# Shaping a nanobody against a Bacteroidota transcriptional repressor

The target is a transcriptional repressor from Bacteroidota, or possibly one domain of it: MSGQEKTKQYLRARKLKATPIRVELMQLFKDNGAALPYSDIQKNLSSYDRVTLYRTINALIDNGIVHKASTSGDEVYYALCSPECSNQCHHHEHIHFKCTKCNEVSCVQAQQSFEINIPGYQIDELSIEVKGMCKKCLV

The starting nanobody, numbered sequentially along its chain, is: EVQLVESGGGLVQAGGSLGLSCSASGLTFSHYTMGWYRQAPGKQREFVARILSSGSTEYADTVKGRFTISRDNAKNTVYLQMNSLKPEDTAVYYCSSLLGYIFEYWGQGTLVTVSS

Computed backbone of the complex, before any changes:
């Protein structure tokens, strides 16, 4: 089954119309596999205006298909939701590593889990950004 | 088109060792979680091992300490080293790849037979 067919089935199972822009955006994530900055999304989907792109991205975020993987830099990075990165329902911990040399953003796991408690607050989500040099760039 | 091709299956005596490999094409290998599953005759396919894009590994309890999963991103290949094999390890072993929750692919499988 092709990536486009898998995407259409997945969207329909979530009661989402498999519009061309949604399918194209999912295919872009499939082809690149890593978190993508908004500028790369715009370049590859340049036939769509910015409002349409943002609405599409936000619809996928709202439906648990895509998430913001990095927000601390000059632009937002987006990635597919995955078991490696987070569970929608239970785990509050998302760790994303941004390589300062190649700018690749990836989901990583720490050797040890950790818990953060803030007295008097309910924590719904914890998103951790780590910056440094990735394995590829350390050579 | 994504293709996963397993190799290394065969007949081995109990207590022996066997190495499986899975060559992947048509995907950005370094970003995929790669895994091994197995299906014995008359049983459901069960998880064996997986290796995340980060390099982190997970194992089924039944193989922990005996099997080692590894990957070589330069060769687009995932490996399963199986040591101290038991007749219960007899199964068709399947390579899998996963990106996100959607982009899941499977190989055709390779038969491993462990004789007593």
């Amino acid at each position: 089954m092709s990536g486009q067919e898998k995407t259409k089935q997945y969207l329909r199972a979530r009661k989402l119309k498999a519009t061309p822009i949604r399918v194209e955006l999912m295919q872009l994530f499939k082809d690149n596999g890593a978190a993508l900055p908004y500028s790369d999304i715009q370049k590859n989907l340049s036939s769509y205006d910015r409002v349409t792109l943002y609405r599409t991205i936000n619809a996928l975020i709202d439906n648990g298909i895509v998430h913001k993987a990095s927000t601390s830099g000059d632009e937002v990075y987006y990635a597919l939701c995955s078991p490696e990165c987070s569970n929608q329902c239970h785990h509050h911990e998302h760790i994303h590593f941004k390589c300062t040399k190649c700018n690749e953003v990836s989901c990583v796991q720490a050797q040890q889990s950790f818990e953060i408690n803030i007295p008097g607050y309910q924590i719904d989500e914890l998103s951790i950004e780590v910056k440094g040099m990735c394995k590829k760039c350390l050579v | 088109e994504v293709q996963l091709v397993e190799s290394g299956g065969g007949l081995v005596q109990a207590g022996g060792s066997l190495g499986l490999s899975c060559s992947a094409s048509g995907l950005t290998f370094s970003h995929y979680t790669m895994g091994w599953y197995r299906q014995a005759p008359g049983k459901q396919r069960e998880f064996v091992a997986r290796i995340l894009s980060s390099g982190s590994t997970e194992y089924a309890d039944t193989v922990k300490g005996r099997f080692t999963i590894s990957r070589d991103n330069a060769k687009n290949t995932v490996y399963l080293q199986m040591n101290s094999l038991k007749p219960e390890d007899t199964a068709v072993y399947y390579c899998s790849s996963l990106l996100g929750y959607i982009f899941e692919y499977w190989g055709q499988g390779t038969l491993v037979t462990v004789s007593s």

Every structure and binding outcome here is predicted from a modelled interface, not measured.

## The tip of CDR3 and the CDR1 loop

Q: What happens when the binder takes G100V and Y101T in CDR3?

A: The pair is predicted to be strongly deleterious. In the starting design, our first template, binder Tyr101 lies against target Cys81, Ser82 and Pro83, while Gly100 grazes the same loop. The mutant cannot be placed reliably. Valine may crowd the turn, and threonine probably cannot cover the surface that a ring does.

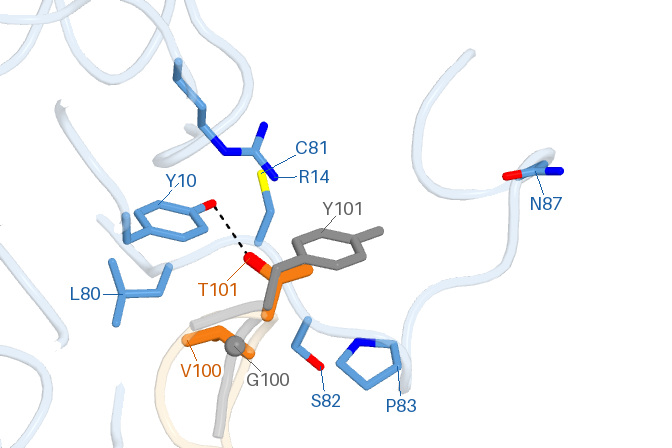
G100V and Y101T near target Leu80 to Pro83, with old side chains in gray, new ones in orange and target residues in blue. Throughout, dashed lines are the polar contacts of just the one model drawn; the text counts only contacts that most of the models share.

Q: How does G100A fare alongside L52S in CDR2?

A: This mutant is much less likely to bind, by the model. Binder Leu52 originally rests against target Glu84 and Gln109, but the new contacts are uncertain. Serine offers less nonpolar surface, and position 100 may need glycine's flexibility, though neither replacement is tested alone.

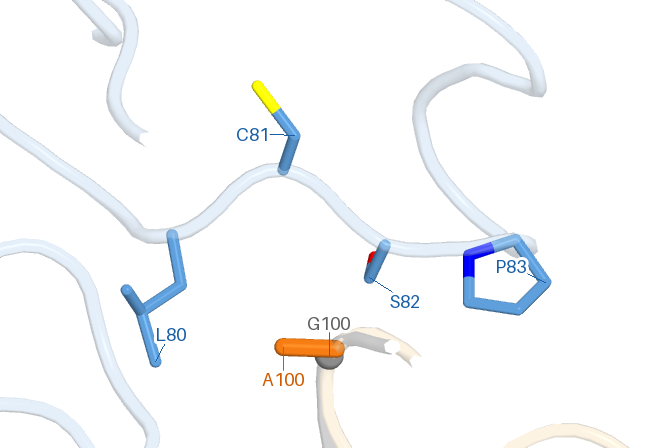
G100A beside target Leu80, Cys81, Ser82 and Pro83.

Q: What about H31Y and T33S in CDR1?

A: They are predicted to be neutral, so the template stays. Binder His31 hydrogen bonds to the backbone of target Asn32 and Ala34, and to target Glu104. Tyr31 keeps only the Asn32 bond while leaning on Asn32 and Gly33. Binder Ser33 preserves threonine's hydroxyl and its bond to target Glu84, while binder Thr28 loses its bond to target Asp31. Some of these hydrogen bonds appear dispensable.

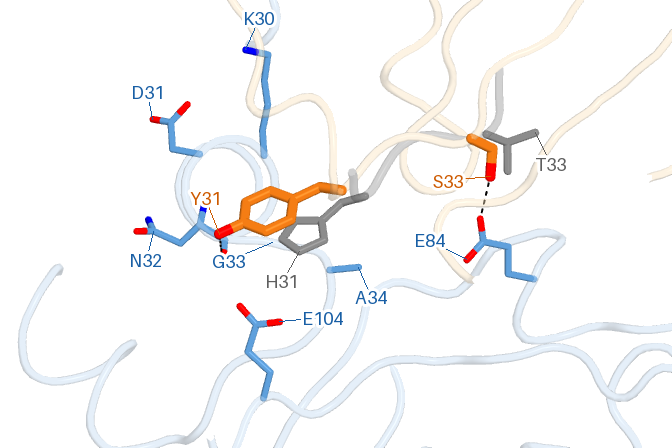
H31Y and T33S with target Asn32, Gly33, Ala34, Glu84 and Glu104.

Q: What do H31L in CDR1 and I102L in CDR3 do?

A: The modelled interaction gets far weaker. In the template, binder His31 sits against target Gly33 and Ala34, and binder Ile102 meets target Tyr10. No dependable arrangement emerges for the mutant. Leucine cannot form histidine's hydrogen bonds and branches differently from isoleucine, so either replacement could be responsible.

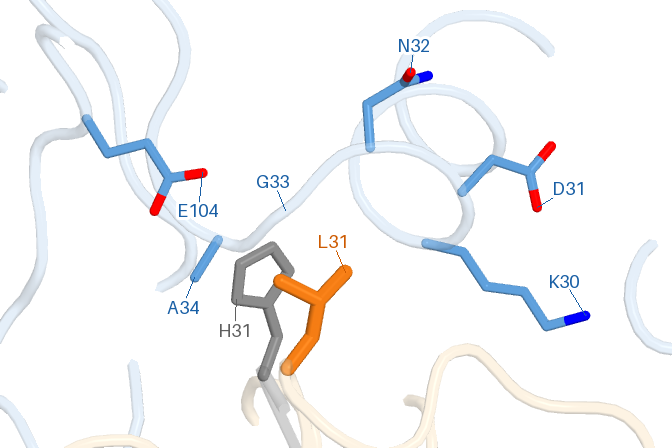
H31L near target Asn32, Gly33, Ala34 and Glu104.

## CDR2 and the loop around target Pro83

Q: How does the binder respond to T28N in CDR1 and L52W in CDR2?

A: The combination is predicted to be advantageous and becomes the template. Binder Trp52 lies against target Pro83 and Glu84, where leucine met Glu84 and Gln109, and the backbone of binder Ser54 gains a hydrogen bond to Glu84. Position 28 shifts its hydrogen bond from the backbone of target Asp31 to that of Asn32.

Meanwhile, binder His31 loses its bonds to the target backbone, and binder Thr33 its bond to Glu84. A broad aromatic ring against proline may help outweigh those losses, but the credit belongs to the pair.

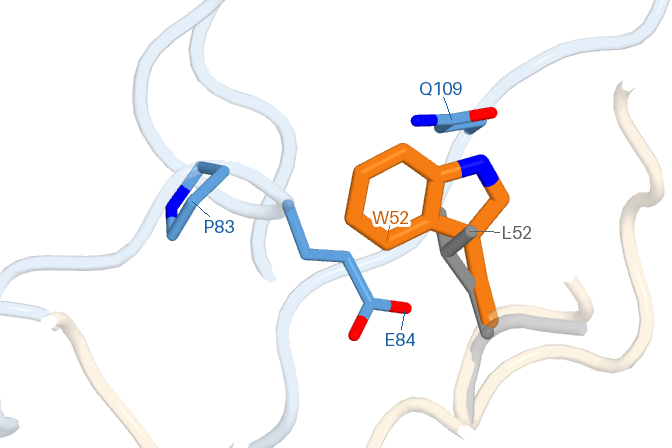
L52W with target Pro83, Glu84 and Gln109.

Q: What follows from W52F in CDR2 and Y101F in CDR3?

A: These replacements are predicted to destabilize the complex. Binder Phe52 returns to the leucine-like contacts with target Glu84 and Gln109, giving up Pro83, and the bond from binder Ser54 to Glu84 disappears. Binder Phe101 still covers target Cys81 to Pro83. This suggests that the larger ring matters at 52, although the missing tyrosine hydroxyl could also contribute.

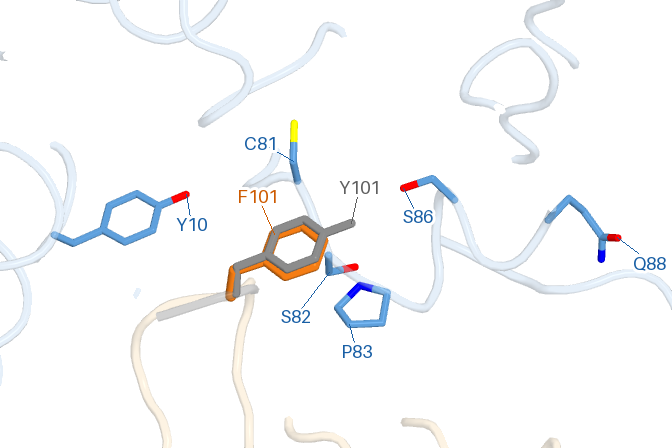
Y101F beside target Tyr10, Cys81, Ser82 and Pro83.

## Across CDR1 and CDR3

Q: What is the effect of H31R with L99I?

A: It is predicted to be severely damaging. The template's His31 contacts target Gly33 and Ala34, while its Leu99 nestles among target Lys30, Gly33 and Leu80. The mutant's placement is unresolved. Arginine may be too long for its site, or isoleucine's branch near the backbone may fit poorly.

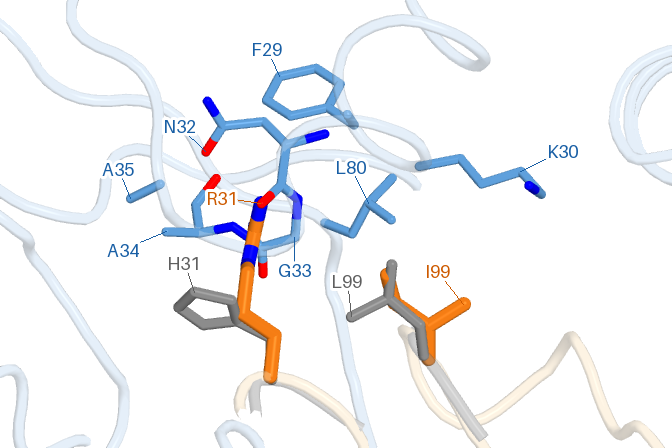
H31R and L99I overlaid on the template's pose, near target Lys30, Gly33, Ala34 and Leu80.

Q: And N28D with L98I?

A: Binding becomes much less likely in the model. Binder Asn28 hydrogen bonds to the backbone of target Asn32, and binder Leu98 touches target Pro83; their replacements have no trustworthy contacts to compare. Aspartate cannot donate a hydrogen bond as asparagine can, and isoleucine reshapes a nonpolar contact, so both are plausible causes.

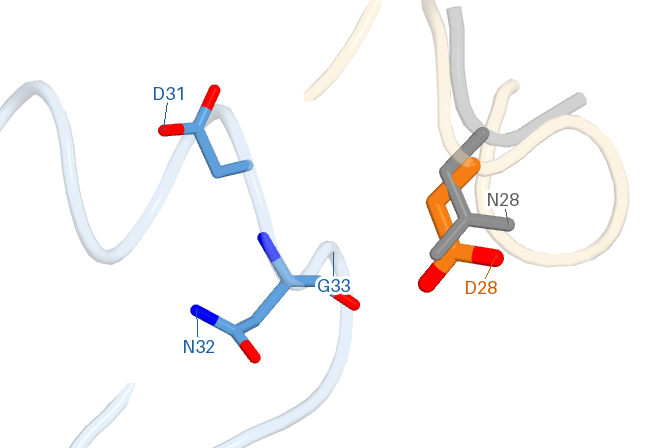
N28D next to target Asp31, Asn32 and Gly33.

Q: Where do T33L and Y101L lead?

A: They are predicted to destabilize the complex greatly. In this template, binder Thr33 only brushes target Glu84, while binder Tyr101 spans target Cys81 to Pro83. The model finds no convincing fit for the mutant. Leucine removes a hydroxyl near an acid at 33 and a flat ring at 101, either of which may be costly.

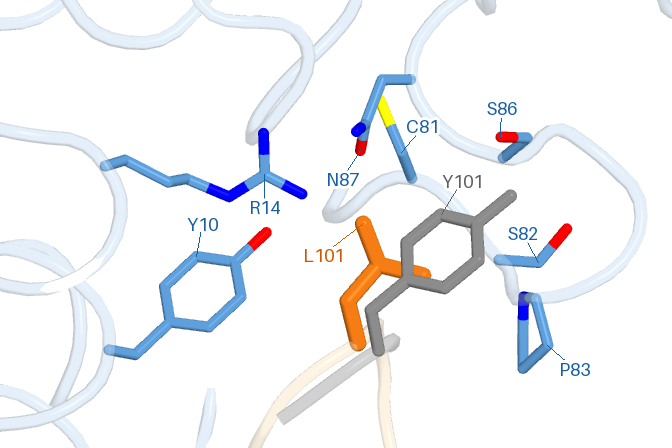
Y101L with target Tyr10, Arg14 and Cys81 to Pro83.

Q: What comes of Y32W in CDR1 and E58D in CDR2?

A: The modelled interaction gets stronger, and both replacements enter the template. Binder Tyr32 hardly reaches target Lys30, whereas Trp32 settles against it. Position 58 makes no lasting target contact before or after. The larger ring, well suited to lysine's long hydrocarbon stem, is the likelier explanation, though an indirect effect of Asp58 remains possible.

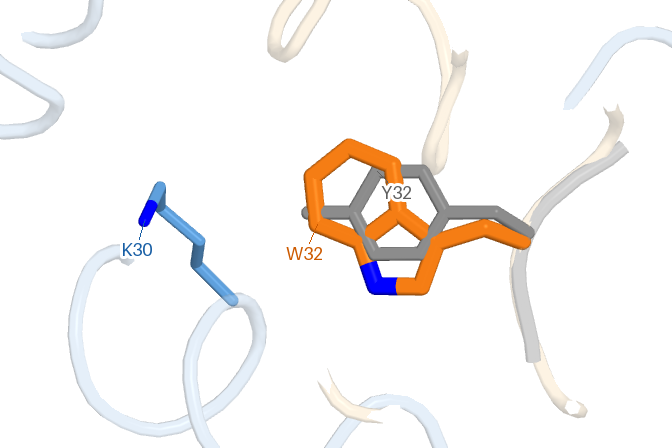
Y32W beside target Lys30.

Q: How do G26S in CDR1 and I102V in CDR3 perform?

A: Together they are predicted to be highly deleterious. Binder Gly26 skims target Lys30, and binder Ile102 contacts target Tyr10 and Met26. Serine restricts the backbone and valine trims a methyl group, but without a reliable structure for the mutant, the contacts do not explain so large a drop.

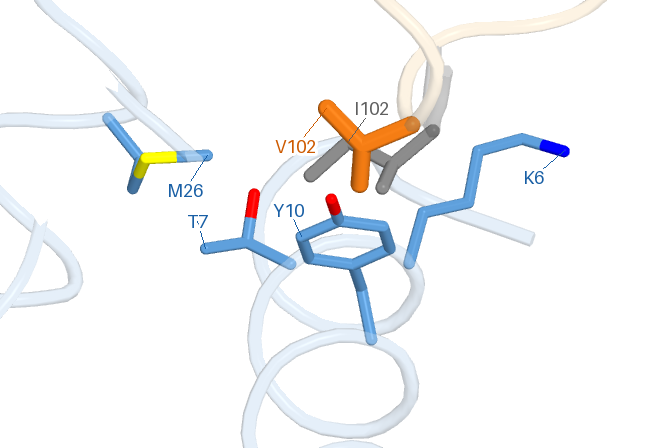
I102V among target Lys6, Thr7, Tyr10 and Met26.

## CDR3 and the surface around target Lys30

Q: What happens with the adjacent replacements L98N and L99V?

A: The model makes this mutant far less likely to bind. The two binder leucines supply nonpolar contact, Leu98 with target Pro83 and Leu99 with target Lys30, Gly33 and Leu80. The new geometry is uncertain, but a polar asparagine and a shorter valine would probably cover these surfaces less well.

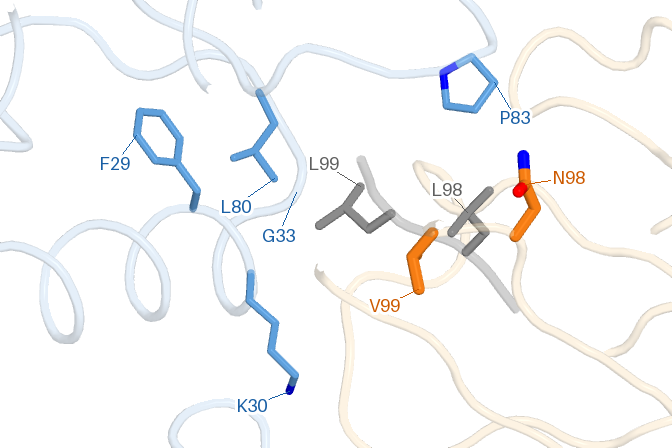
L98N and L99V overlaid on the template's pose, near target Lys30, Gly33, Leu80 and Pro83.

Q: What about S54L in CDR2 with L99F?

A: A large destabilization is predicted. Binder Ser54 bonds to target Glu84 through its backbone, and binder Leu99 occupies the space by target Lys30 and Leu80. Both replacements add bulk that may not fit, although the mutant cannot be positioned well enough to tell.

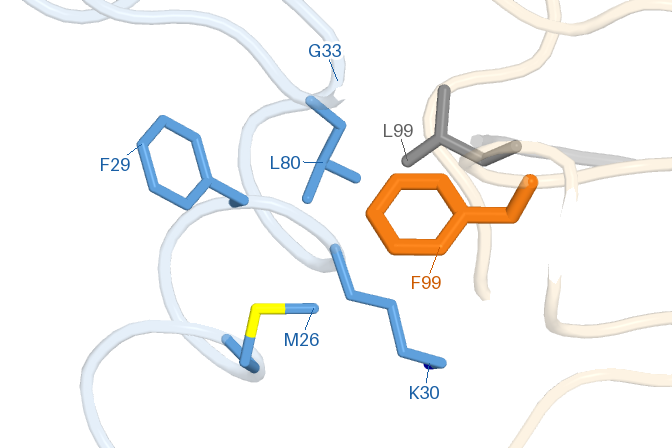
L99F overlaid on the template's pose, among target Met26, Phe29, Lys30, Gly33 and Leu80.

Q: What do two new charges, S54R in CDR2 and Y105E in CDR3, bring?

A: They are predicted to be very damaging. Binder Arg54 keeps the backbone bond to target Glu84, bonds to Lys135 and Ser106, and touches Val108. Binder Glu105 forms a salt bridge with target Lys30, replacing tyrosine's packing against Lys6 and Lys30, and binder Phe103 loses target Gly3. The new polar contacts may not repay the cost of shedding water and losing aromatic packing.

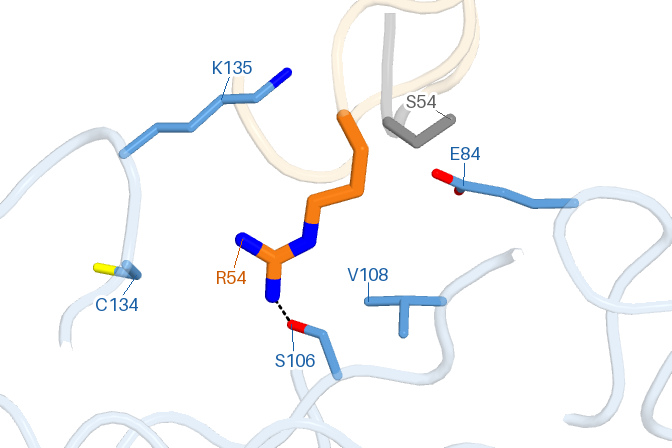
S54R with target Glu84, Ser106, Val108 and Lys135.

Q: How does W32Y in CDR1 combine with I102L?

A: The modelled interaction weakens sharply. Back as tyrosine, binder residue 32 scarcely meets target Lys30. Binder Leu102 keeps target Tyr10 but trades Met26 for Lys6 and Thr7. Binder Phe103 also parts from target Gly3, and binder Tyr105 from both lysines, suggesting that the pair disturbs the seating of CDR3.

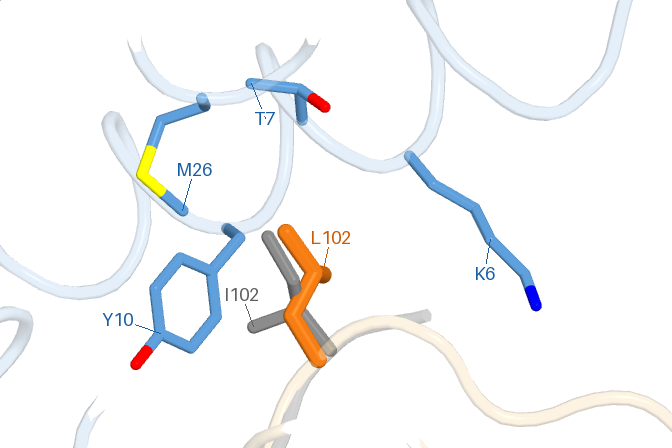
I102L near target Lys6, Thr7, Tyr10 and Met26.

Q: What is the result of L98M and L99M?

A: The methionines are predicted to be strongly deleterious. Binder Met99 retains leucine's partners, target Lys30, Gly33 and Leu80, but Met98 no longer holds target Pro83. Elsewhere, binder Ser54, Phe103 and Tyr105 lose their links to target Glu84, Met26 and Lys6, respectively. Hydrophobicity alone seems insufficient here, and leucine's shape may help organize the loop.

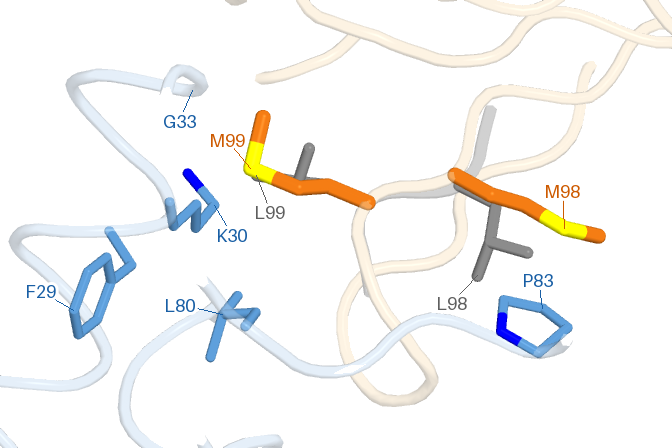
L98M and L99M with target Phe29, Lys30, Gly33, Leu80 and Pro83.

## Along CDR1 and the CDR3 tip

Q: What happens with G26D and I102V?

A: This pair is predicted to be beneficial and becomes the template. Binder Val102 keeps target Tyr10 and contacts Lys6 in place of Met26. Binder Asp26 has no persistent target contact, where glycine lightly touched Lys30.

The earlier G26S and I102V mutant came from the same template, so aspartate versus serine at 26 separates the two outcomes. Direct contacts do not explain this. Longer-range attraction to the target's lysines is one possibility.

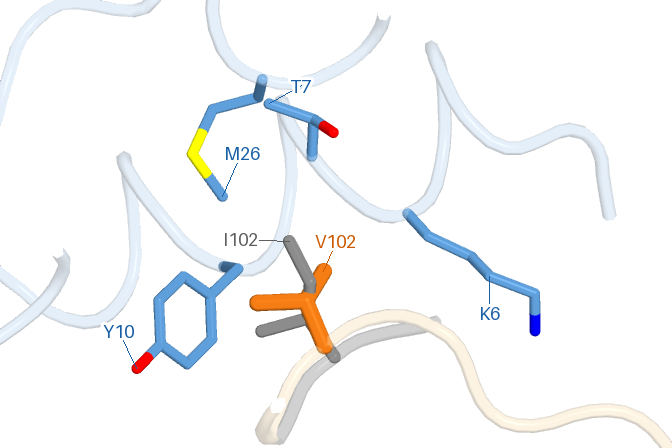
I102V with target Lys6, Thr7, Tyr10 and Met26.

Q: How do H31E in CDR1 and Y101N in CDR3 turn out?

A: By the model, the mutant is far less likely to bind. Binder Glu31 keeps target Gly33 but loses Ala34 and target Glu104, whose like charge may repel it. Binder Asn101 bonds to the backbones of target Gly64 and Cys81 and still touches Pro83, but loses Ser82.

Binder Ser56 and Leu99 gain contacts with target Gln109 and Ala34, respectively. However, binder Trp52 leaves target Pro83 and Glu84, and binder Glu1 leaves target Ser2. Again, new hydrogen bonds do not seem to make up for lost packing.

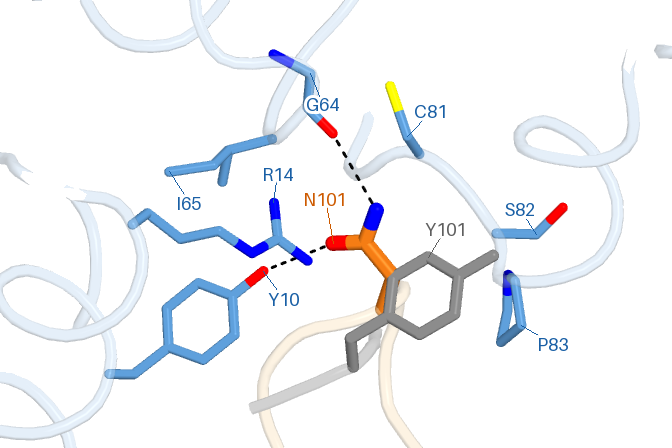
Y101N near target Gly64, Cys81, Ser82 and Pro83.

## The whole interface

The best design carries G26D, T28N, Y32W, L52W, E58D and I102V, and is predicted to be far more likely to bind than the starting nanobody.

Its sequence is: EVQLVESGGGLVQAGGSLGLSCSASDLNFSHWTMGWYRQAPGKQREFVARIWSSGSTDYADTVKGRFTISRDNAKNTVYLQMNSLKPEDTAVYYCSSLLGYVFEYWGQGTLVTVSS

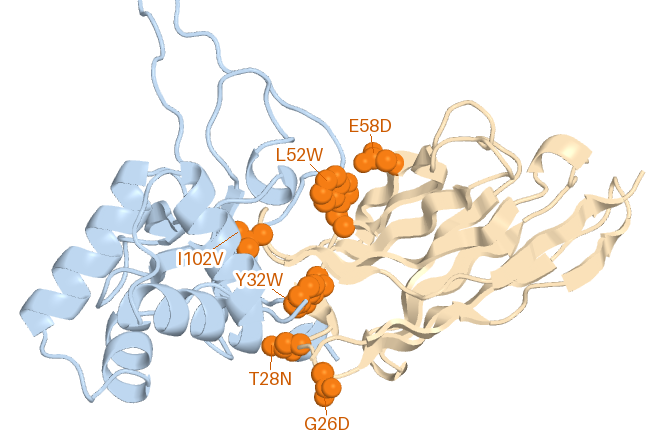
The final complex, with the target in pale blue, the binder in pale orange and side chains that differ from the start as orange spheres.

The predictions favor aromatic side chains on two target surfaces. Binder Trp52 and Tyr101 cover the target loop from Cys81 to Glu84, while binder Trp32, Phe103 and Tyr105 gather around target Lys30. Leucine is preferred at binder positions 98 and 99, glycine at 100, and isoleucine or valine at 102, facing target Tyr10, with valine favored only alongside Asp26.

Polar residues complete the modelled fit. Binder Thr33, Ser53 and the Ser54 backbone hydrogen bond to target Glu84, and binder Asn28 reaches the backbone of target Asn32. Binder position 31 suits a ring that can hydrogen bond, either histidine or, in the starting background, tyrosine.

The predictions disfavor leucine or a charged residue at 31, reshaping the leucines at 98 and 99, leucine at 102, and trading aromatic packing for extra polar contacts. Because the replacements all come in pairs, these preferences for individual positions remain inferences.